# Fitting a nanobody to a strand surface of a bacterial thioesterase

Exposed β-strands offer a binder a shallow surface, where nonpolar side chains lie right beside charged ones. The chemical problem is to cover the former without stranding the latter away from water and without a partner. Here the target was a bacterial thioesterase domain-containing protein, and the binder a 118-residue nanobody. All structures were computed, and every change in binding reflects a model's judgment of the interface rather than a measurement.

Target sequence: MDNVAGRGITKDTLMEALGIQVVELNEQRVVATMPVMEATRQPFGMLHGGASVALAETVASVGTFNLIDQANQRAVGLEINANHIRGKRDGIVTAVGIPLHKGRTTMVWDIKIMDENEKLICVSRCTMAIVNINRER

Starting nanobody: EVQLQESGGGLVQAGGSLRLSCAASGSISRIFLMGWYRQAPGKQREVVAVIRSNGNAYYVDSVKGRFTISRDNAKNTVYLQMNSLKPEDTAVYYCNVKIVTPELKSEWGKGTLVTVSS

Predicted complex (target, then binder):
Amino acid sequence: MDNVAGRGITKDTLMEALGIQVVELNEQRVVATMPVMEATRQPFGMLHGGASVALAETVASVGTFNLIDQANQRAVGLEINANHIRGKRDGIVTAVGIPLHKGRTTMVWDIKIMDENEKLICVSRCTMAIVNINRER
Amino acid sequence: EVQLQESGGGLVQAGGSLRLSCAASGSISRIFLMGWYRQAPGKQREVVAVIRSNGNAYYVDSVKGRFTISRDNAKNTVYLQMNSLKPEDTAVYYCNVKIVTPELKSEWGKGTLVTVSS
Repeated sequence: MDNVAGRGITKDTLMEALGIQVVELNEQRVVATMPVMEATRQPFGMLHGGASVALAETVASVGTFNLIDQANQRAVGLEINANHIRGKRDGIVTAVGIPLHKGRTTMVWDIKIMDENEKLICVSRCTMAIVNINRER
Repeated sequence: EVQLQESGGGLVQAGGSLRLSCAASGSISRIFLMGWYRQAPGKQREVVAVIRSNGNAYYVDSVKGRFTISRDNAKNTVYLQMNSLKPEDTAVYYCNVKIVTPELKSEWGKGTLVTVSS
């Protein structure tokens, strides 16, 4: 998203606030990173589960937008769920999103978030709605 | 099939400085994350500093202001400048890189020993 547009579109956004960076974006997958830092920690010093969910949704949103007609459509979050497997105190996590379903009006993504040792931090599934921006509803 | 060569460890007096290097070679597709980790005797390996391809760096609180991570993308090399060293910085320091491959694999160096004497 930030790399594709190239216009600082992440400024004053949740992506910027959480330090989310997309590092790979193609038809097969999306890869993004997020640091464990003050803005992404919960009160006991571990990575906040909600920050992991925000990373997962970002991956699905960016991935869906990359695969649709960007001139006439947008991707909007419809549903997300997550299971938090391991805590993390410091460092950076990596999310990998794979499309499970690429439909006309929805896409479903599988997202795994891992530490530097490929240990699972969080697993998530996210459904994105594809909406037309040139039509009133 | 990425090889990591660490260097720069050694024995240093408290208050001194060392610079660690880790050069990556081999079948390098694209390294998107590089970092330094350390393991003191009897302790778990911990992150020291990590740097993303865009130069953003993150540090554990105990080294902030004293250590600086940097990378030279042309040489696929990551550096750790360690200043104001303390005895509690004594550890084996490991380089880690993450590479854009189908498996998204991490590669670890063999480690370089840093000993800080009082």

Numbering runs sequentially along each chain, not by an antibody scheme. At the start, the binder's F32 covered target V23, T33 and T94, while its L33, V50, R52 and Y58 surrounded target I92. CDR3 stretched from target R29 to the acidic loop bearing E116 and E118. Each variant was built on the working design, the best so far, and compared with it.

## 1. L104I

The CDR3 replacement L104I was predicted to be beneficial, and this variant became the working design. Isoleucine lay against the same target residues as leucine had: R29, V31 and V96. Elsewhere, binder W108 gained contact with target E116, and binder V100 drew away from E24. Branching closer to the backbone may suit this valine-rich patch, although the unchanged partners offered no clear explanation.

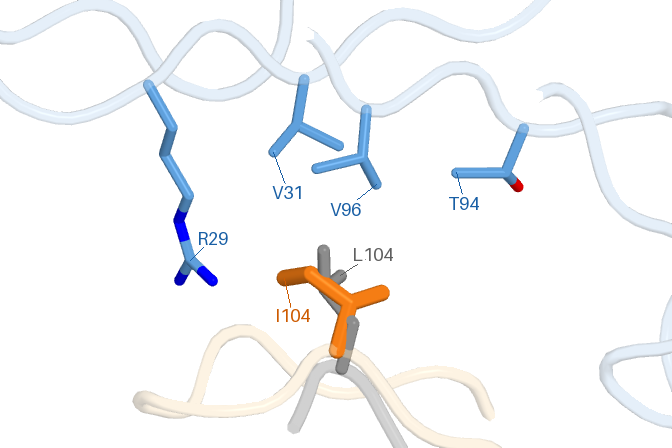
L104I beside target R29, V31, T94 and V96, with the old side chain gray, the new one orange and the target's residues blue. Each close-up shows one of several predicted models, with close polar atoms joined by dashes; the text goes by what most predictions agree on, which may be fewer bonds.

## 2. R52G, S53Y and Y58M

Together in CDR2, R52G, S53Y and Y58M were expected to hurt badly. The model could not place this variant reliably. Binder R52 had hydrogen-bonded to target Q21, T33 and the G19 backbone, and Y58 had covered P35 and I92. Removing one side chain and the other's ring plausibly stripped too much from around I92, but a bulky tyrosine at 53 could also have contributed.

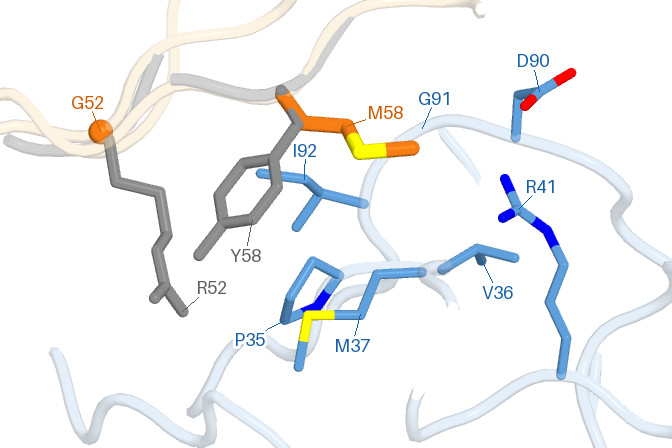
R52G and Y58M, overlaid on the earlier design's pose, near target P35, M37, D90, G91 and I92.

## 3. S53P

On its own, S53P was predicted to be strongly deleterious. Serine and proline both merely grazed target Q21, so the damage probably arose indirectly. Binder Y58 lost contact with target I92, K98 with T94, and W108 with E116, although Y37 gained a hydrogen bond to E116. Proline restricts the backbone and lacks an amide hydrogen, and it may have distorted CDR2 enough to reseat the binder.

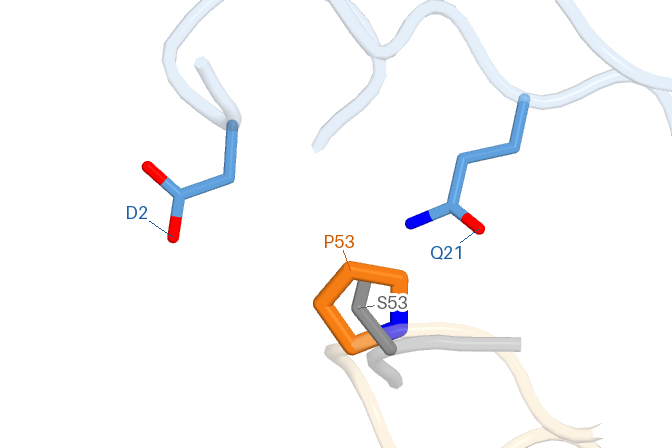
S53P near target D2 and Q21.

## 4. F32Y and N54D

The variant carrying F32Y and N54D was expected to be a weaker binder. Yet both replacements added hydrogen bonds: Y32 to target T94, while keeping phenylalanine's contacts, and D54 to target Q21, which asparagine had only brushed. Meanwhile, binder K98 shifted from T94 toward E116, I104 left R29, and W108 lost its bond to N117. New polar contacts must repay the cost of shedding water, and these may not have offset the losses.

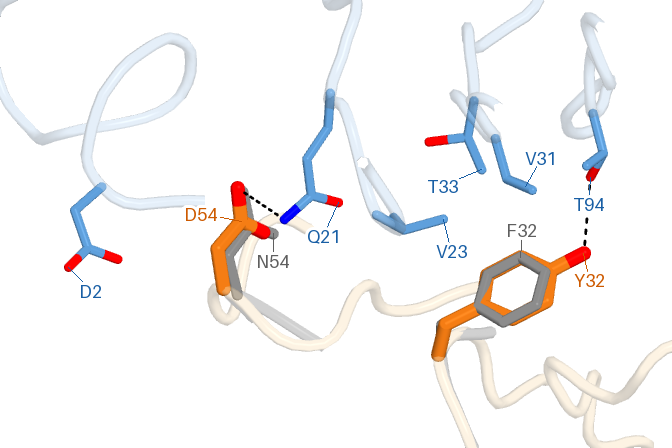
F32Y and N54D with target Q21, V23, T33 and T94.

## 5. R30I, N54R and T101Q

A loss of affinity was predicted for R30I, N54R and T101Q combined, and the binder shifted on the target. Position 30 went from no persistent contact to a glancing one with target V23. R54 made a backbone hydrogen bond to Q21 but brought its positive charge near target R7. Q101 bonded to E24, while threonine's backbone bond to target R29 disappeared. Either the repulsion or that lost bond could account for the decline.

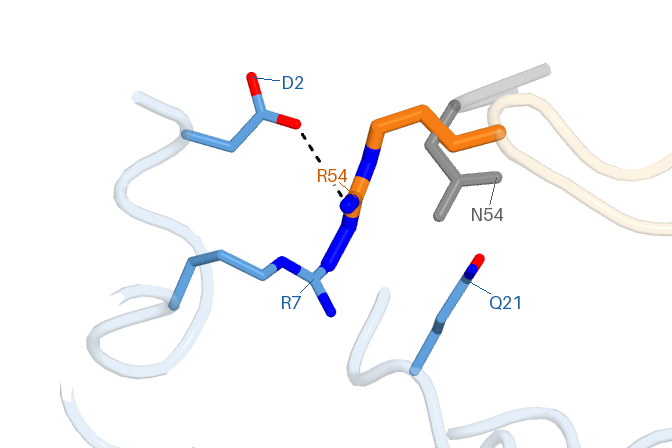
N54R among target D2, R7 and Q21.

## 6. R30Q and S53R

Pairing R30Q with S53R was expected to hurt. Neither new side chain engaged the target consistently, and the old ones had offered little beyond serine's light touch on Q21. Binder N56 gained a hydrogen bond to Q21, while binder R52 lost contact with target I92. A disturbance of CDR2 was possible, but the contacts left the cause unclear.

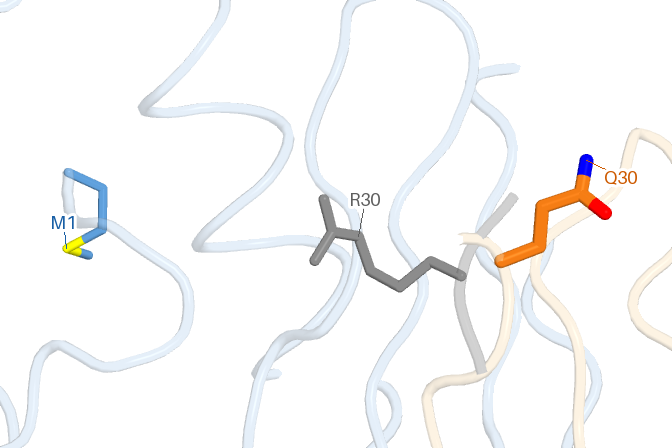
R30Q and target M1.

## 7. S106N

The single replacement S106N was expected to give a much weaker binder. Serine had hydrogen-bonded to the backbone of target E116 and held E118 through both its hydroxyl and its own backbone. Asparagine kept only the E116 bond. Binder K98 also lost its salt bridge to E118 and moved toward E116, and I104 left target V96. The longer amide apparently could not reproduce the close fit of a hydroxyl against this acidic loop.

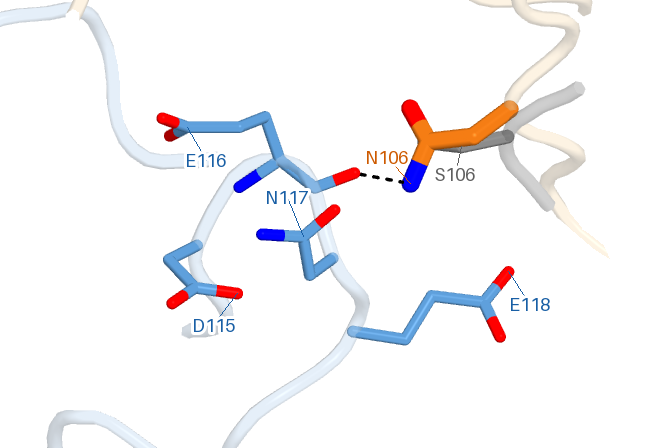
S106N beside target D115, E116, N117 and E118.

## 8. F32W and N54S

F32W with N54S was predicted to be highly deleterious, and no trustworthy complex emerged. Binder N54 had been peripheral, just reaching target D2 and Q21, whereas F32 sat across V23, T33 and T94. An indole too large for that seat was the likelier problem, though the two replacements were not separated.

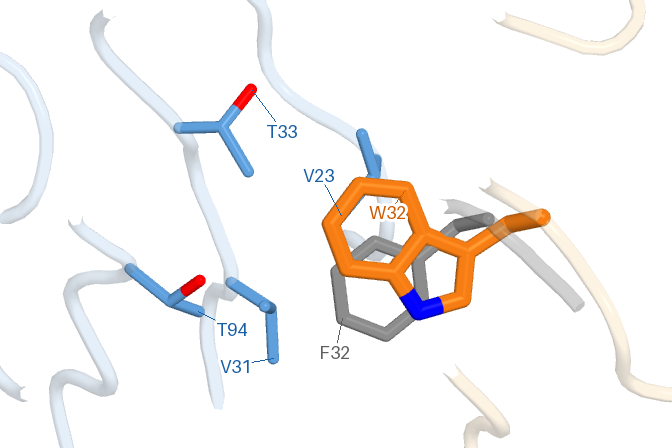
F32W with target V23, V31, T33 and T94.

## 9. R30I, F32L and V50I

The aliphatic trio R30I, F32L and V50I was expected to weaken binding. I30 now touched target E24, L32 retained phenylalanine's three partners, and I50 reached E116 as well as I92. However, binder Y37 gave up its packing against E116 for a bond to that residue's backbone, V47 left D90, and R52 leaned toward P35. Leucine may cover its patch less fully than a ring, or the extra carbon at 50 may crowd its neighbors.

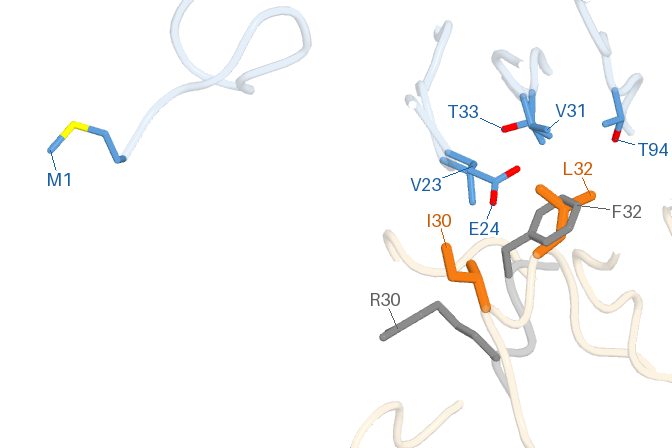
F32L and R30I near target V23, E24, T33 and T94.

## 10. S53Q, Y58L and S106P

With S53Q, Y58L and S106P, the nanobody was expected to be a weaker binder. Q53 lost serine's faint contact with target Q21, and L58 kept P35 but no longer reached I92. P106 rested against target E116, N117 and E118 without any of serine's hydrogen bonds, and the salt bridge from binder K98 to E118 disappeared. Two regions had thus been compromised at once, and either could have been responsible.

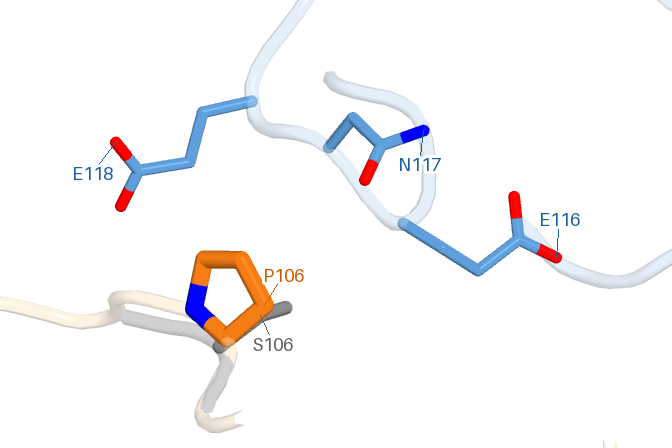
S106P against target E116, N117 and E118.

## 11. L33Y

L33Y, in CDR1, was predicted to cost a great deal of affinity. Tyrosine kept leucine's contact with target I92 and extended onto T33. But binder F32 then lost T33 and T94, moving toward V31, and Y58 lost I92. The larger ring seemed to gain its contact by displacing its neighbors, a loss that new hydrogen bonds from binder Y37 and S53 evidently did not repay.

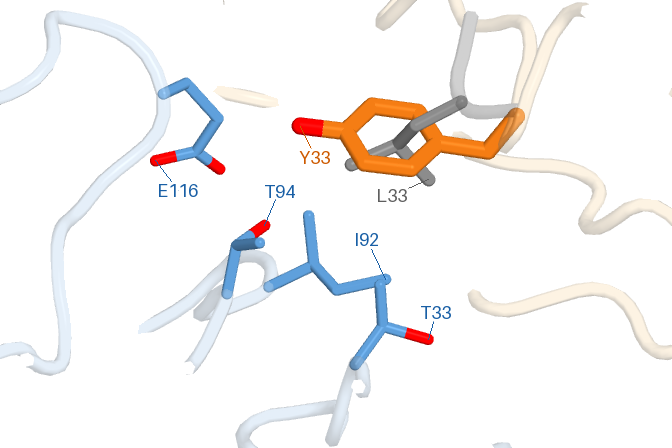
L33Y with target T33, I92, T94 and E116.

## 12. F32Y and L33K

Combining F32Y and L33K was expected to hurt severely. The model found no dependable binding mode. Lysine would put a charge where leucine had covered target I92, a costly place to bury one. Since tyrosine at 32 had still allowed a defined complex in variant 4, L33K was the stronger suspect.

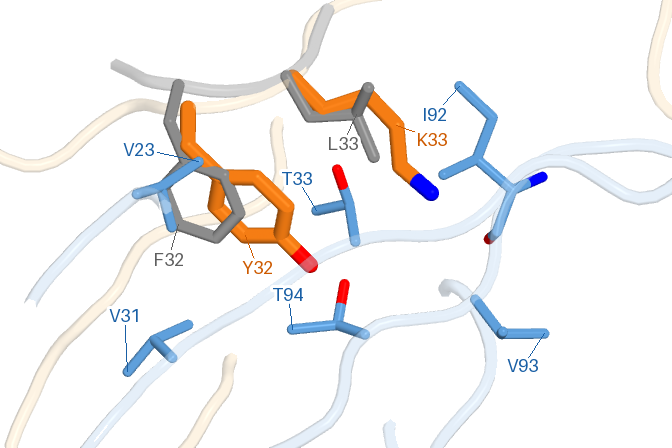
F32Y and L33K, overlaid on the earlier design's pose, near target V23, T33, I92 and T94.

## 13. R52L, S53P and P102E

The set R52L, S53P and P102E was predicted to be strongly deleterious. L52 touched target Q21 and T33 but lacked arginine's hydrogen bonds and its contact with I92. P53 sat clear of the target, and E102 preserved proline's backbone bond to R29. As in variant 3, binder Y58 lost I92 and W108 lost E116. S53P had been very damaging alone, so this result said little about its companions.

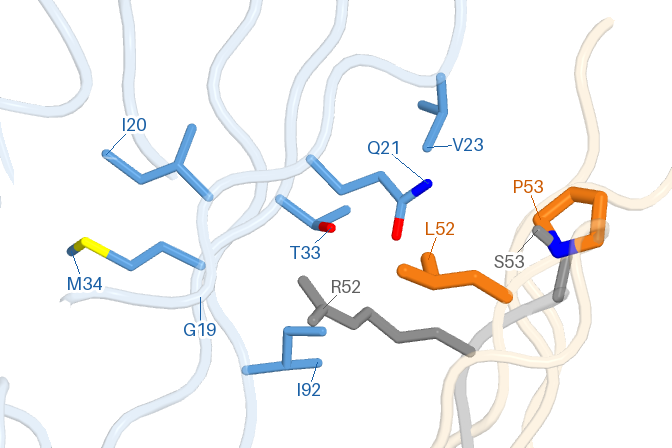
R52L and S53P near target G19, Q21, T33 and I92.

## 14. V50D, R52N and T101W

A far weaker binder was expected from V50D, R52N and T101W, and the model could not settle on a placement. Aspartate introduced a charge where valine had met target I92, and asparagine shortened another side chain covering it. Tryptophan added bulk where the binder's backbone had bonded to target R29. Any of the three might have disrupted the interface.

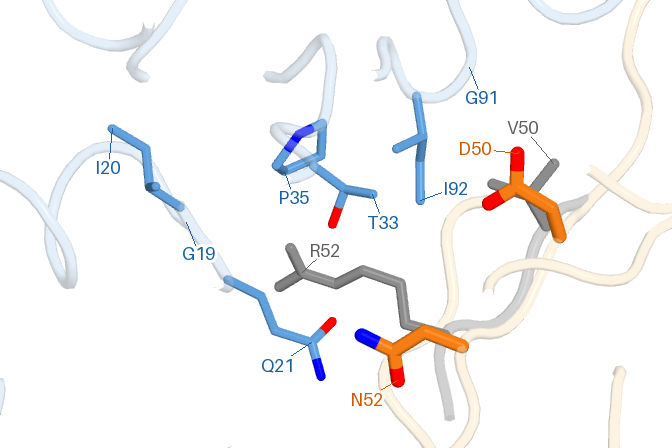
R52N and V50D, overlaid on the earlier design's pose, near target Q21, T33, P35 and I92.

## 15. R52L and T101G

R52L together with T101G was expected to help, and the variant became the working design. Leucine gave up arginine's hydrogen bonds but lay against target Q21, T33 and I92, the last of which it had missed in variant 13. Binder N54 now supplied a hydrogen bond to Q21, and G101 kept the backbone bond to target R29. Nonpolar coverage at 52 therefore seemed sufficient, and glycine may have eased the CDR3 turn, though neither replacement could be credited alone.

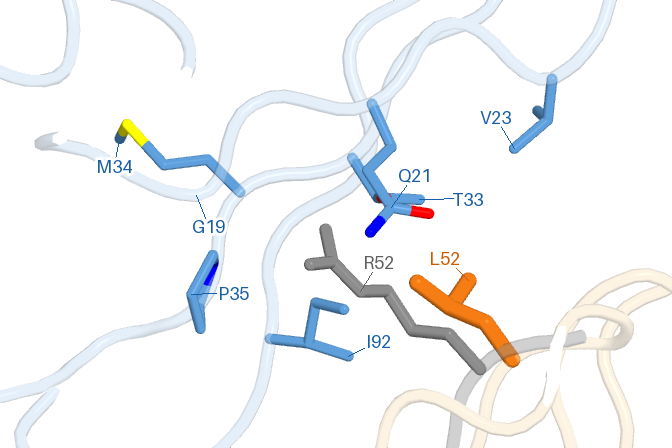
R52L with target G19, Q21, T33 and I92.

## 16. M34S, V100L and P102E

M34S, V100L and P102E were jointly predicted to be beneficial, and all three were carried into the working design. Valine at 100 had only skimmed target E24 and R29, whereas leucine settled against E24 and V31. E102 retained the backbone bond to R29, and position 34 had no lasting target contact before or after. The gain came despite binder I104 leaving R29 and binder R30 approaching its like charge. Leucine's longer reach was the most visible explanation, but it was not isolated.

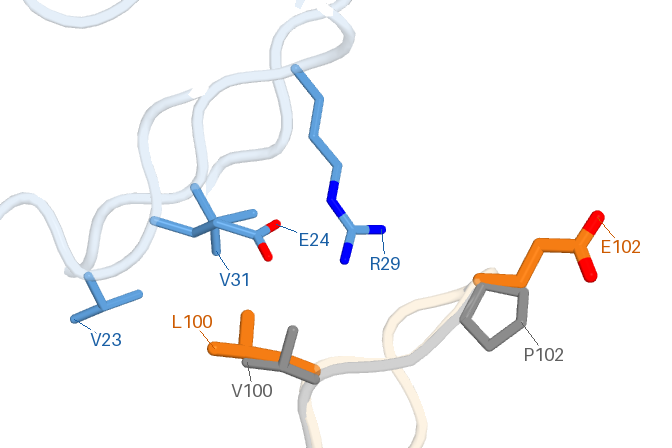
V100L and P102E beside target V23, E24, R29 and V31.

## 17. F32Y and N56I

The pair F32Y and N56I was predicted to be neutral, leaving the working design in place. I56 made fuller contact with target Q21 than asparagine had. As in variant 4, Y32 kept the ring's contacts and hydrogen-bonded to target T94, while binder K98 lost contact with that residue. The hydroxyl may simply have exchanged one interaction for another.

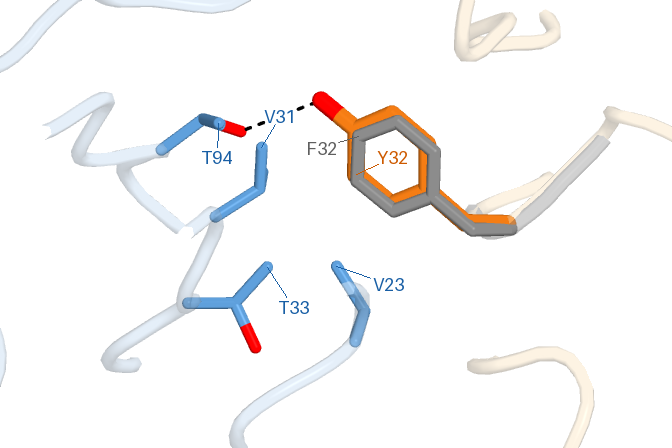
F32Y with target V23, V31, T33 and T94.

## 18. R30L and S106T

Little change in binding was expected from R30L with S106T, and neither was kept. Leucine removed both arginine's salt bridge to target E24 and its repulsion with R29, effects that may have cancelled. Threonine's hydroxyl still bonded to E118 and the E116 backbone, although serine's backbone bond to E118 was lost, as was binder K98's bond to the D115 backbone. Retaining a hydroxyl plausibly explained why threonine fared better than asparagine had.

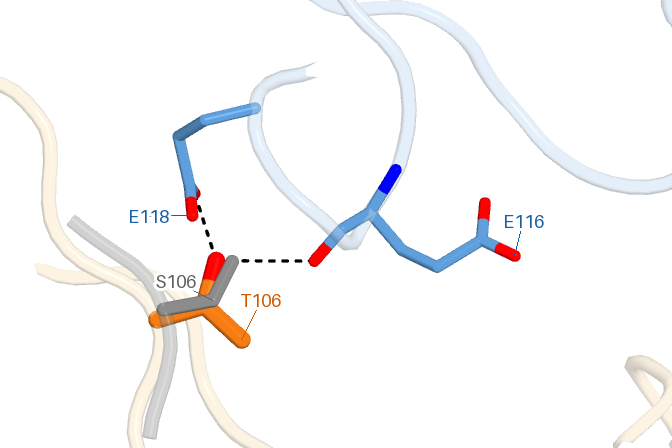
S106T beside target E116 and E118.

## What this target wants from a binder

The best design overall was variant 16, carrying M34S, R52L, V100L, T101G, P102E and L104I. Its interface was modelled with confidence, and it was predicted to bind far better than the starting nanobody.

Final nanobody: EVQLQESGGGLVQAGGSLRLSCAASGSISRIFLSGWYRQAPGKQREVVAVILSNGNAYYVDSVKGRFTISRDNAKNTVYLQMNSLKPEDTAVYYCNVKILGEEIKSEWGKGTLVTVSS

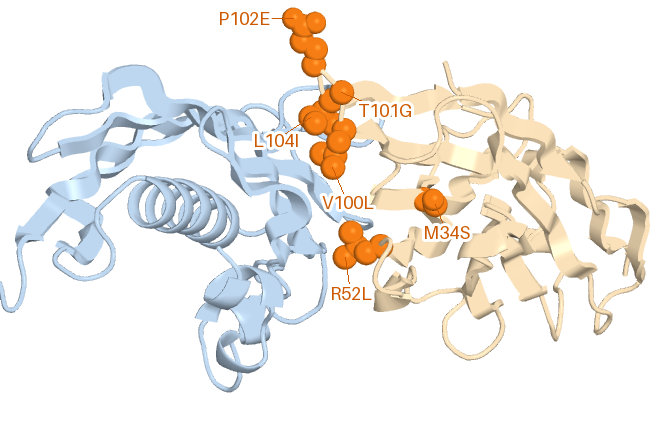
The final complex, with the target pale blue, the binder pale orange and side chains that differ from the start as orange spheres.

The predictions favored a closely fitted, largely nonpolar center. Binder L33, V50, L52 and Y58 enclosed target I92, while a phenyl ring at 32 covered V23, T33 and T94, with tyrosine apparently tolerated. In CDR3, they favored aliphatic side chains at 100 and 104 over target V31 and V96, with the backbone of 101 and 102 bonding to R29. At the acidic loop, they favored a small hydroxyl-bearing residue at 106 and K98 paired with target E118, with binder Y37 and W108 flanking E116.

The clearest things to avoid, each predicted to be very damaging alone, were proline at 53, tyrosine at 33 and asparagine at 106. Combined replacements also argued, less directly, against charges at 33 or 50, very short side chains at 52, and tryptophan at 32. Across the modelled variants, an added hydrogen bond was a poor bargain when it came with the loss of established contacts.